Fitting a Small Helical Binder to a Zinc-Finger Protein

How does a helix grip a surface made of loops and short strands, where charged side chains, hydrocarbon and bare backbone lie side by side? Every group it covers gives up contact with water, and each needs something different in return. Our target is a transcription factor zinc-finger domain-containing protein from Rhodospirillales, and our binder is a 78-residue miniprotein. Every structure and binding effect here is computed, not measured.

Target sequence: MSNELSIKRGTKTDPADVGSIDKSKLGILLAKPPQTETEGQAAYSGYTQCPWCGHVGWTVGLDTNYYVDIVCGSCGGYFRA

Starting binder: SRRHRRFLRRVLRNIRREYRRALRSGRKKEFIERLRRRFEREGMARQFNAFEAAFEAYPPEEALEIAEMFAEEMIANQ

Computed backbone of the complex, before any changes:
């Protein structure tokens, strides 16, 4: 029996690249499961892990075809997944 | 830090009313920048990144729920 939960490990965003992030298209790693639905940006949801603080949680605004810039709702760090 | 928890509790207490007021007056960008400066003064500029994303990317009521969640979790981690 296989009961696997897929968690995408994030890749730290270099501080030098933060200025080029389109903040209107950020994915968001939530601090807690949402109590209301949040609209995606032509995007999917799933679990990611913040590479800065280690937080694992439900992430909105993902894309199945492309890596997305994400902000961690726990520490505020930027990463890609 | 006790100072950071007090600051975040103040944010949590007022953010819903303040954001709605800013939206009604067409001053969303001004609200975001003023709140950013408050976080910067407290040494919490990095944490503000999450709040900004919520306000920029989501409808008002969803953005508020997300922002409140961020504040609550950050308080718990201080």
């Amino acid at each position: 029996m296989s009961n696997e939960l897929s968690i995408k490990r994030g890749t730290k965003t270099d501080p030098a690249d933060v200025g080029s992030i389109d903040k209107s298209k950020l994915g968001i790693l939530l601090a807690k499961p949402p109590q209301t639905e949040t609209e995606g940006q032509a995007a999917y949801s799933g679990y990611t892990q913040c590479p800065w603080c280690g937080h694992v949680g439900w992430t909105v605004g993902l894309d199945t075809n492309y890596y997305v810039d994400i902000v961690c709702g726990s520490c505020g760090g930027y990463f890609r997944a | 830090s006790r100072r950071h928890r007090r600051f975040l509790r103040r944010v949590l207490r007022n953010i819903r009313r303040e954001y709605r007021r800013a939206l009604r007056s067409g001053r969303k960008k001004e609200f975001i920048e003023r709140l950013r400066r408050r976080f910067e003064r407290e040494g919490m500029a990095r944490q503000f990144n999450a709040f900004e994303a919520a306000f920029e990317a989501y409808p008002p009521e969803e953005a508020l729920e997300i922002a409140e969640m961020f504040a609550e979790e950050m308080i718990a981690n201080q």

Each variant is built from, and compared with, the best design so far, which we call the incumbent. Substitutions are always in the binder.

Problem. Do Q47N and Y58L strengthen the binder's hold on the target?

Solution. No, predicted binding gets weaker. Q47, in helix 3, only grazes target C75 and G76, while Y58, in the following loop, rests on target I28. The variant cannot be placed reliably, so its contacts are unknown. Losing the aromatic ring is a plausible cause, but the substitutions arrive together.

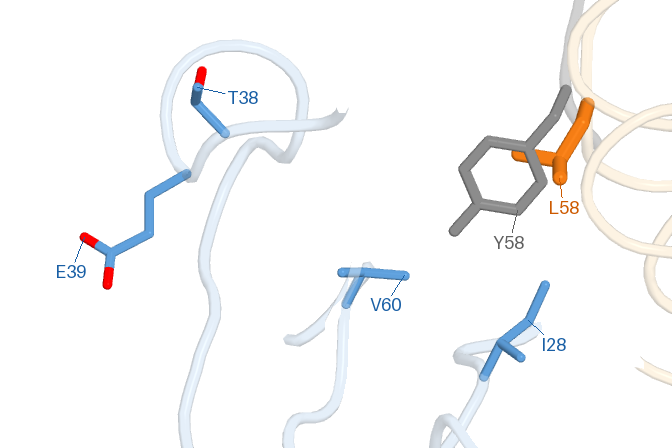
Y58L is shown near target I28, T38 and V60, with the old side chain gray, the new one orange and target residues blue. Here and below, any dashes link polar atoms that lie close in one sampled model; the discussion ignores those that don't recur across predictions.

Problem. Do E56L and E62L make this binder stickier?

Solution. Yes, it is predicted to be far stickier, and this variant becomes the incumbent. The glutamates hardly reach target K23 and E37. Now L56, in helix 3, lies against target K23, L62, in helix 4, meets target T38, and binder A57 settles onto target S24. Leucine can cover the hydrocarbon parts of lysine and threonine, and removing an acid near target E37 may ease repulsion. We cannot divide the credit.

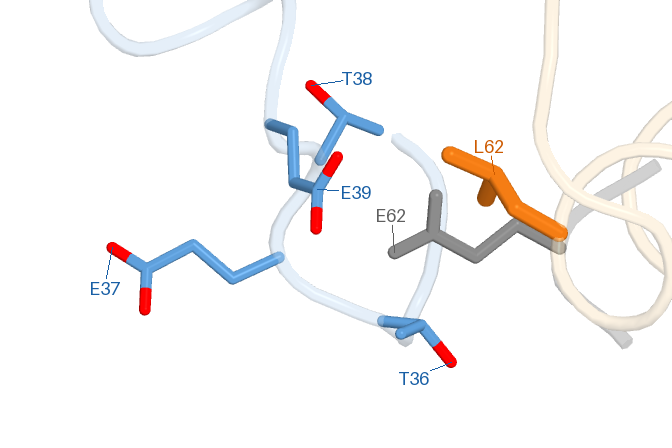
E62L is shown beside target T36, E37, T38 and E39.

Problem. Does A53E make the binder bind better?

Solution. No, it is expected to bind far worse. A53, in helix 3, nestles against target L26 and I28, and with glutamate no trustworthy complex emerges. Presumably a greasy spot that suits a methyl group cannot accept a larger, charged side chain.

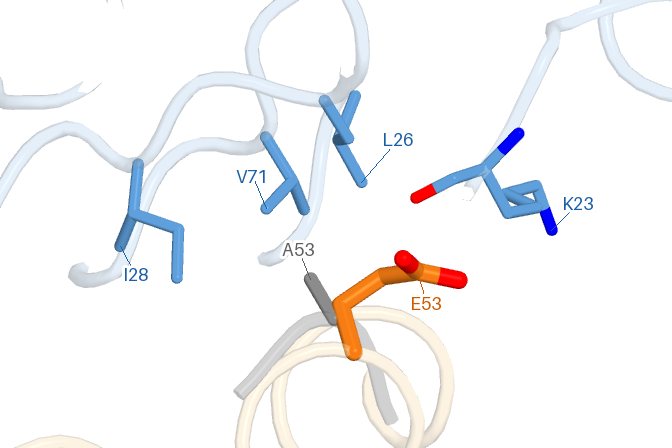
A53E is shown with target K23, L26, I28 and V71.

Problem. Do A50F and E65S tighten the grip?

Solution. No, the computed grip is much weaker, and the binder's placement becomes uncertain. A50, in helix 3, skims target V71, C72 and G73, where a ring may not fit. E65, in helix 4, hydrogen-bonds to target T36 and the backbone of Q35 and T36, which serine may be too short to reach. Either could be responsible.

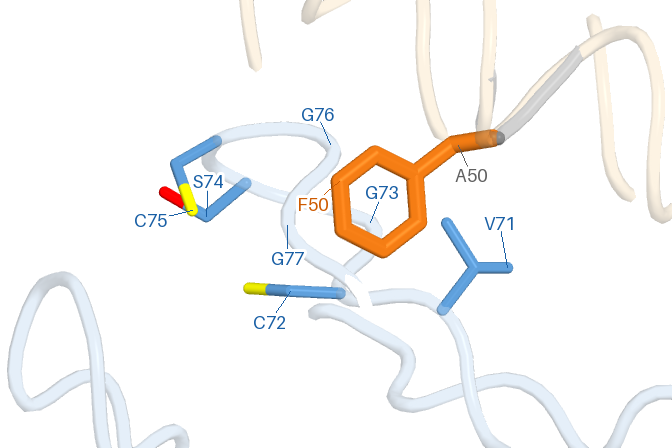
A50F, with the variant laid onto the earlier design's pose, is shown against target V71 through G77.

Problem. Is the binder stickier with Y58F and L62R?

Solution. No, it is modelled as less sticky. F58 keeps tyrosine's contact with target I28 but lets go of V60, and R62 replaces packing against target T38 with a hydrogen bond. Binder R46 gains target G77, but binder A53 and F70 lose target L26 and L30, respectively. The gains apparently fail to repay the lost nonpolar contact.

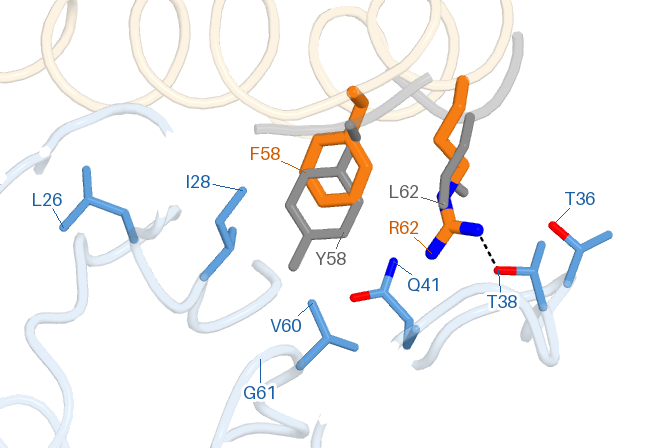
Y58F and L62R are shown among target L26, I28, T38 and V60.

Problem. Does L56F improve binding?

Solution. No, predicted binding falls sharply. Leucine lies along target K23, whereas phenylalanine only brushes K23 and S24. Both are hydrophobic, so shape probably decides: a branched side chain may fit against the lysine where a flat ring cannot.

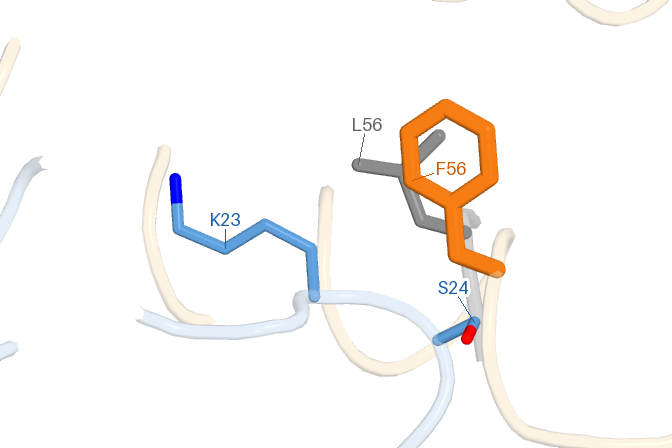
L56F is shown next to target K23 and S24.

Problem. Does E65W strengthen the hold?

Solution. No, the modelled hold is far weaker. Tryptophan touches target L30, P34 and E39 and hydrogen-bonds to E39, and contacts appear elsewhere, including a salt bridge from binder E72 to target K32. But glutamate's hydrogen bonds to target Q35 and T36 are gone. A carboxylate matched to that loop seems worth more than all these additions.

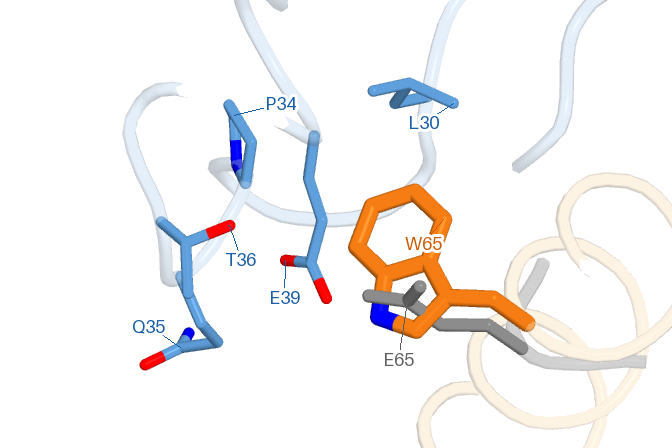
E65W is shown with target L30, P34, Q35, T36 and E39.

Problem. Does E73N make the binder stickier?

Solution. No, it is predicted to be far less sticky. E73, in helix 4, leans on target A31, and the variant finds no dependable position. Asparagine is shorter, uncharged and less favorable in a helix, but this modest contact does not explain so large a loss.

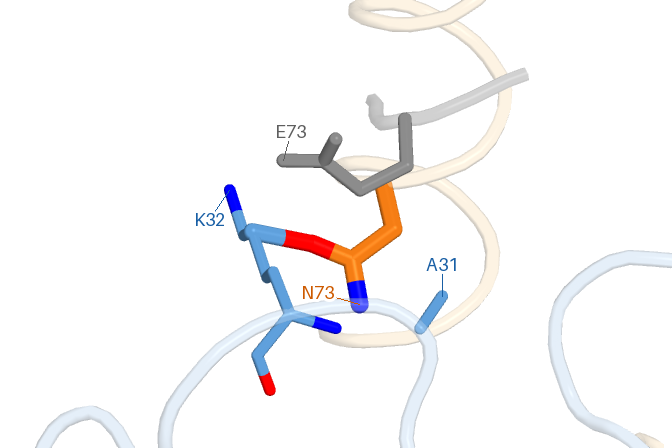
E73N is shown near target A31 and K32.

Problem. Does binding go up with A54T and F70N?

Solution. No, computed binding drops steeply, leaving no credible complex to inspect. A54, in helix 3, scarcely reaches target I28, while F70, in helix 4, covers target I28, L30 and G73. A polar amide probably suits that oily patch poorly, though threonine's branch may also disturb helix 3.

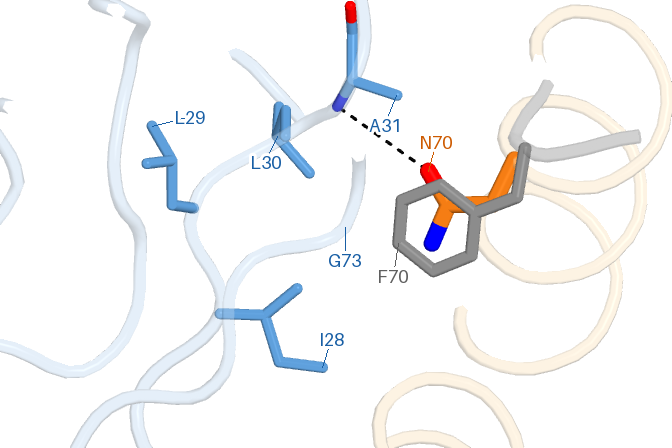
F70N is shown facing target I28, L30 and G73.

Problem. Do A57Q and M69Q give a firmer hold?

Solution. Yes, predicted binding strengthens, and both pass into the new incumbent. Where alanine meets only target S24, Q57 also reaches K25 and L26 and hydrogen-bonds to their backbone. Q69, in helix 4, keeps methionine's contact with target K32 but not L30, and binder Y58 loses target V60. It is tempting to credit the hydrogen bonds, but a paired change cannot establish that.

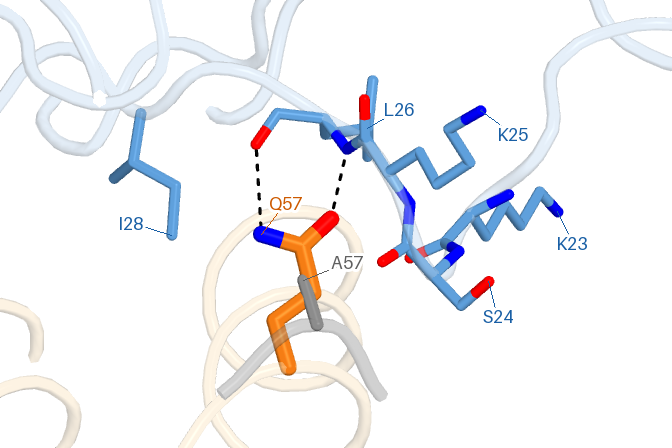
A57Q is shown alongside target S24, K25 and L26.

Problem. Does F70M make this incumbent stickier?

Solution. No, the variant is computed to be less sticky. Methionine retains target G73 but loses the ring's contact with I28. Binder A50 gains target V71, while binder N77 loses its hydrogen bond to target S74. In this setting, the losses appear to outweigh the gain.

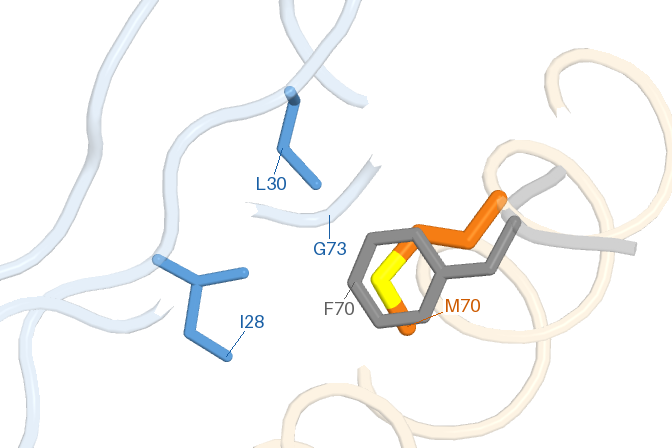
F70M is shown with target I28, L30 and G73.

Problem. Do A50V and F70E make the binder bind better?

Solution. No, it is expected to bind far worse. V50 presses on target G73, and E70 leaves target I28 and G73 for L30 and A31, hydrogen-bonding to the A31 backbone. Binder N49 loses packing against target G76, and binder Q57 and N77 lose hydrogen bonds to target K25 and S74. Charge on a nonpolar patch, crowding by valine, or both may be responsible.

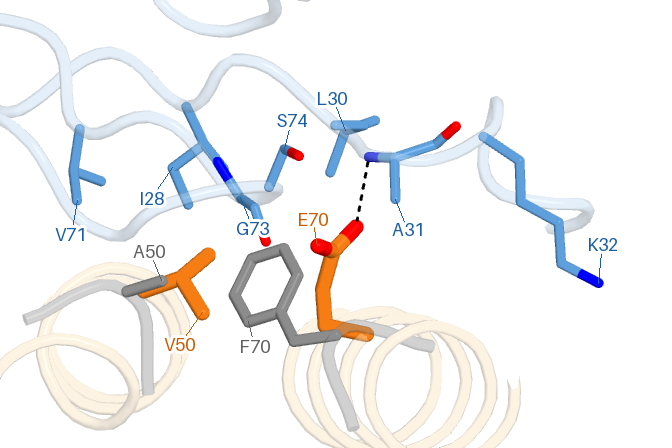
F70E and A50V are shown among target I28, L30, A31, V71 and G73.

Problem. Do Q47T and Y58L strengthen the grip?

Solution. No, the predicted grip is much weaker. T47, like glutamine, stays at the fringe near target C75, and L58 still touches target I28, though binder Q57 loses its hydrogen bond to the target K25 backbone. These small shifts hardly explain the size of the drop, but once again a variant lacking Y58 does worse.

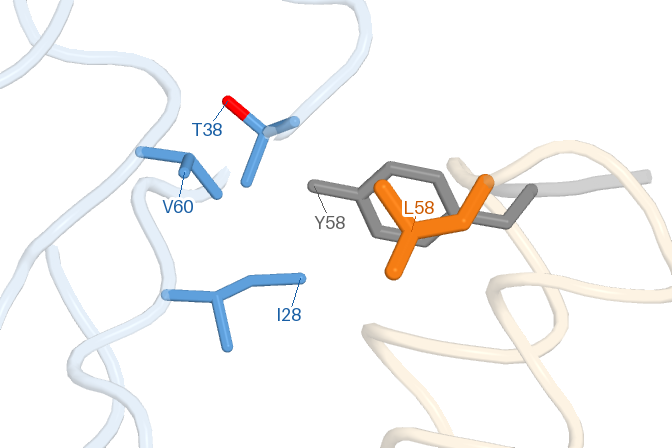
Y58L is shown beside target I28, T38 and V60.

Problem. Is the binder stickier with Q57A?

Solution. Yes, it is modelled as stickier, and this variant takes over as incumbent. Alanine gives up the backbone hydrogen bonds to target K25 and L26, touching only S24. Binder Y58 now bonds to the target L26 backbone and regains V60, and binder A50 meets target V71, although binder R46 and N77 lose contacts with target C75 and S74. Perhaps the smaller neighbor lets tyrosine seat itself better. Notice that only M69Q remains from the earlier pair, which isolates it as a predicted improvement.

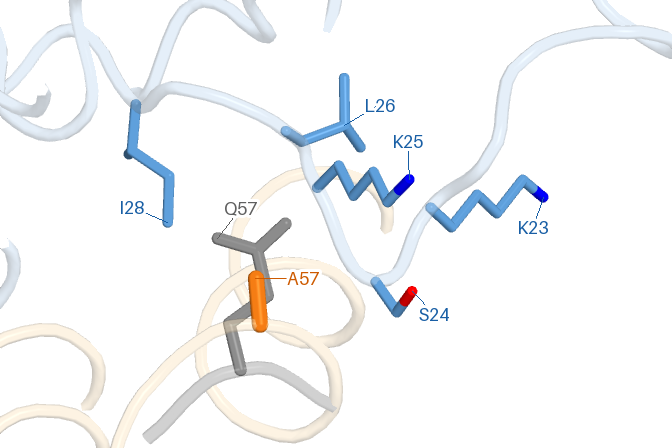
Q57A is shown next to target S24, K25 and L26.

Problem. Do I66D and F70M improve binding?

Solution. No, computed binding is far worse, with no convincing arrangement of the two chains. I66, in helix 4, shares target I28 and L30 with binder F70. Burying aspartate against those hydrocarbons should be costly, although this pair alone cannot assign the blame.

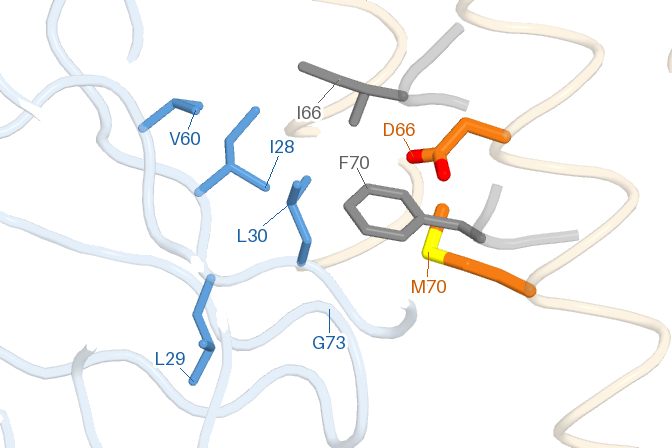
F70M and I66D are shown with target I28, L30, V60 and G73.

Problem. Does F70M alone strengthen the present incumbent's hold?

Solution. Yes, predicted binding strengthens, and M70 is carried forward. Methionine keeps target L30 and G73 while releasing I28, so the contacts show no obvious gain. The same substitution hurts when the binder carries Q57, where M70 does not reach target L30. Its value evidently depends on the surrounding sequence. The result also points to I66D as the trouble in the preceding variant.

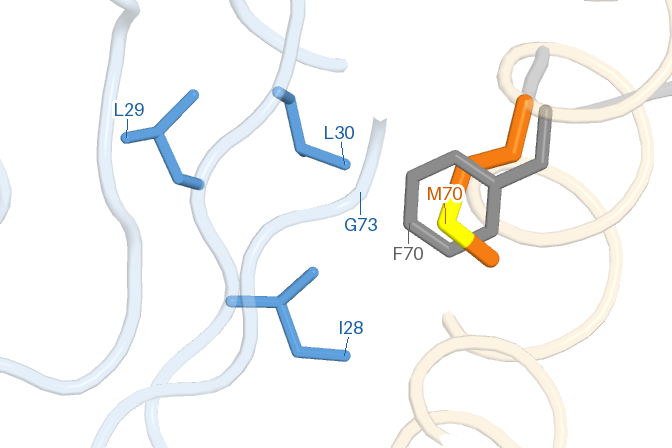
F70M is shown near target I28, L29, L30 and G73.

Problem. Does Q69L make the binder stickier?

Solution. No, it is predicted to be about equally sticky, so Q69 stays. Glutamine hydrogen-bonds to the backbone of target A31 and K32 and rests on K32. Leucine forfeits those bonds but lies against both K32 and P34. Polar and nonpolar contacts seem to trade evenly here.

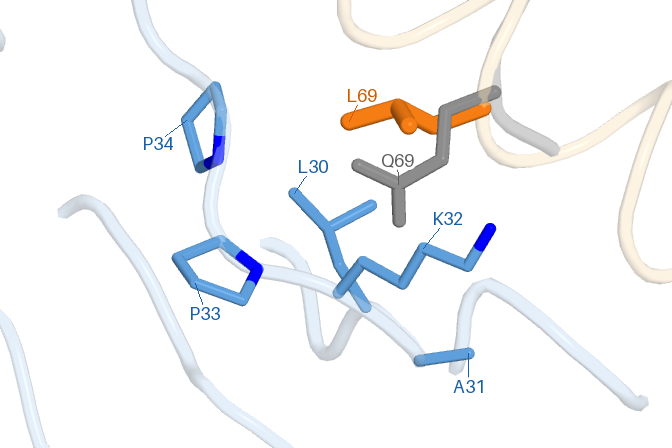
Q69L is shown alongside target A31, K32 and P34.

Problem. Does binding go up with R46M and A54W?

Solution. No, expected binding is far worse, and the variant's placement is unreliable. R46, in helix 3, touches target G76 and hydrogen-bonds to the C75 backbone, a bond methionine's side chain cannot donate. Tryptophan may also be too bulky where A54 just approaches target I28. The two effects cannot be separated.

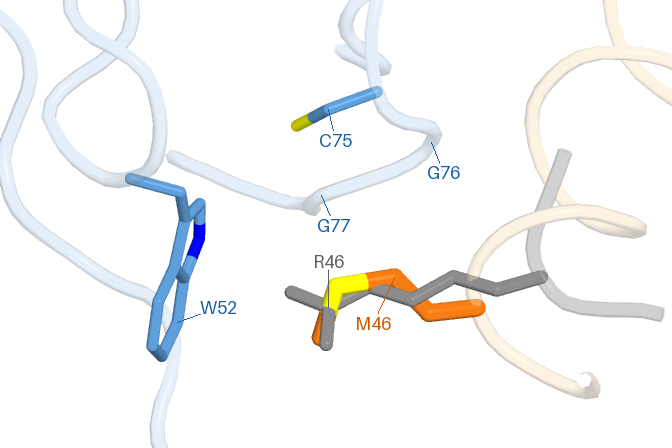
R46M is shown with target W52, C75, G76 and G77.

The best design overall carries E56L, E62L, M69Q and F70M. It is predicted to bind far better than the starting binder, and its interface is modelled with confidence.

Final binder: SRRHRRFLRRVLRNIRREYRRALRSGRKKEFIERLRRRFEREGMARQFNAFEAAFLAYPPELALEIAEQMAEEMIANQ

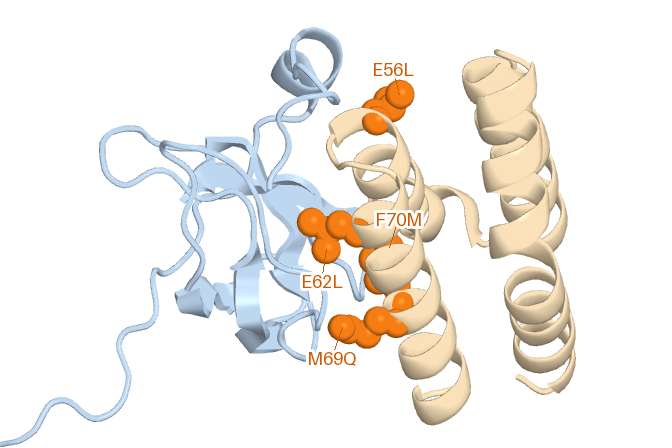
The whole final complex is shown with the target pale blue, the binder pale orange and the side chains that differ from the start as orange spheres.

So what does this target want? The predictions favor a nonpolar center over target L26, I28 and L30, supplied by a small A53, a branched I66 and methionine or phenylalanine at binder position 70, depending on context. They favor keeping Y58, which can both cover target I28 and V60 and bond to the L26 backbone, although it is never varied alone. On the flanks, they favor leucines at binder positions 56 and 62, against target K23 and T38.

Around that center, the favored design offers polar side chains to the target's backbone: E65 to target Q35 and T36, R46 and N49 to target C75 and G76, and Q69 to target A31 and K32, though leucine serves about as well at 69. The predictions disfavor acids in the center, aromatic rings at binder positions 56 and 65, and asparagine at 73. Less certainly, since the evidence comes from paired substitutions, they also disfavor enlarging the alanines at 50 and 54.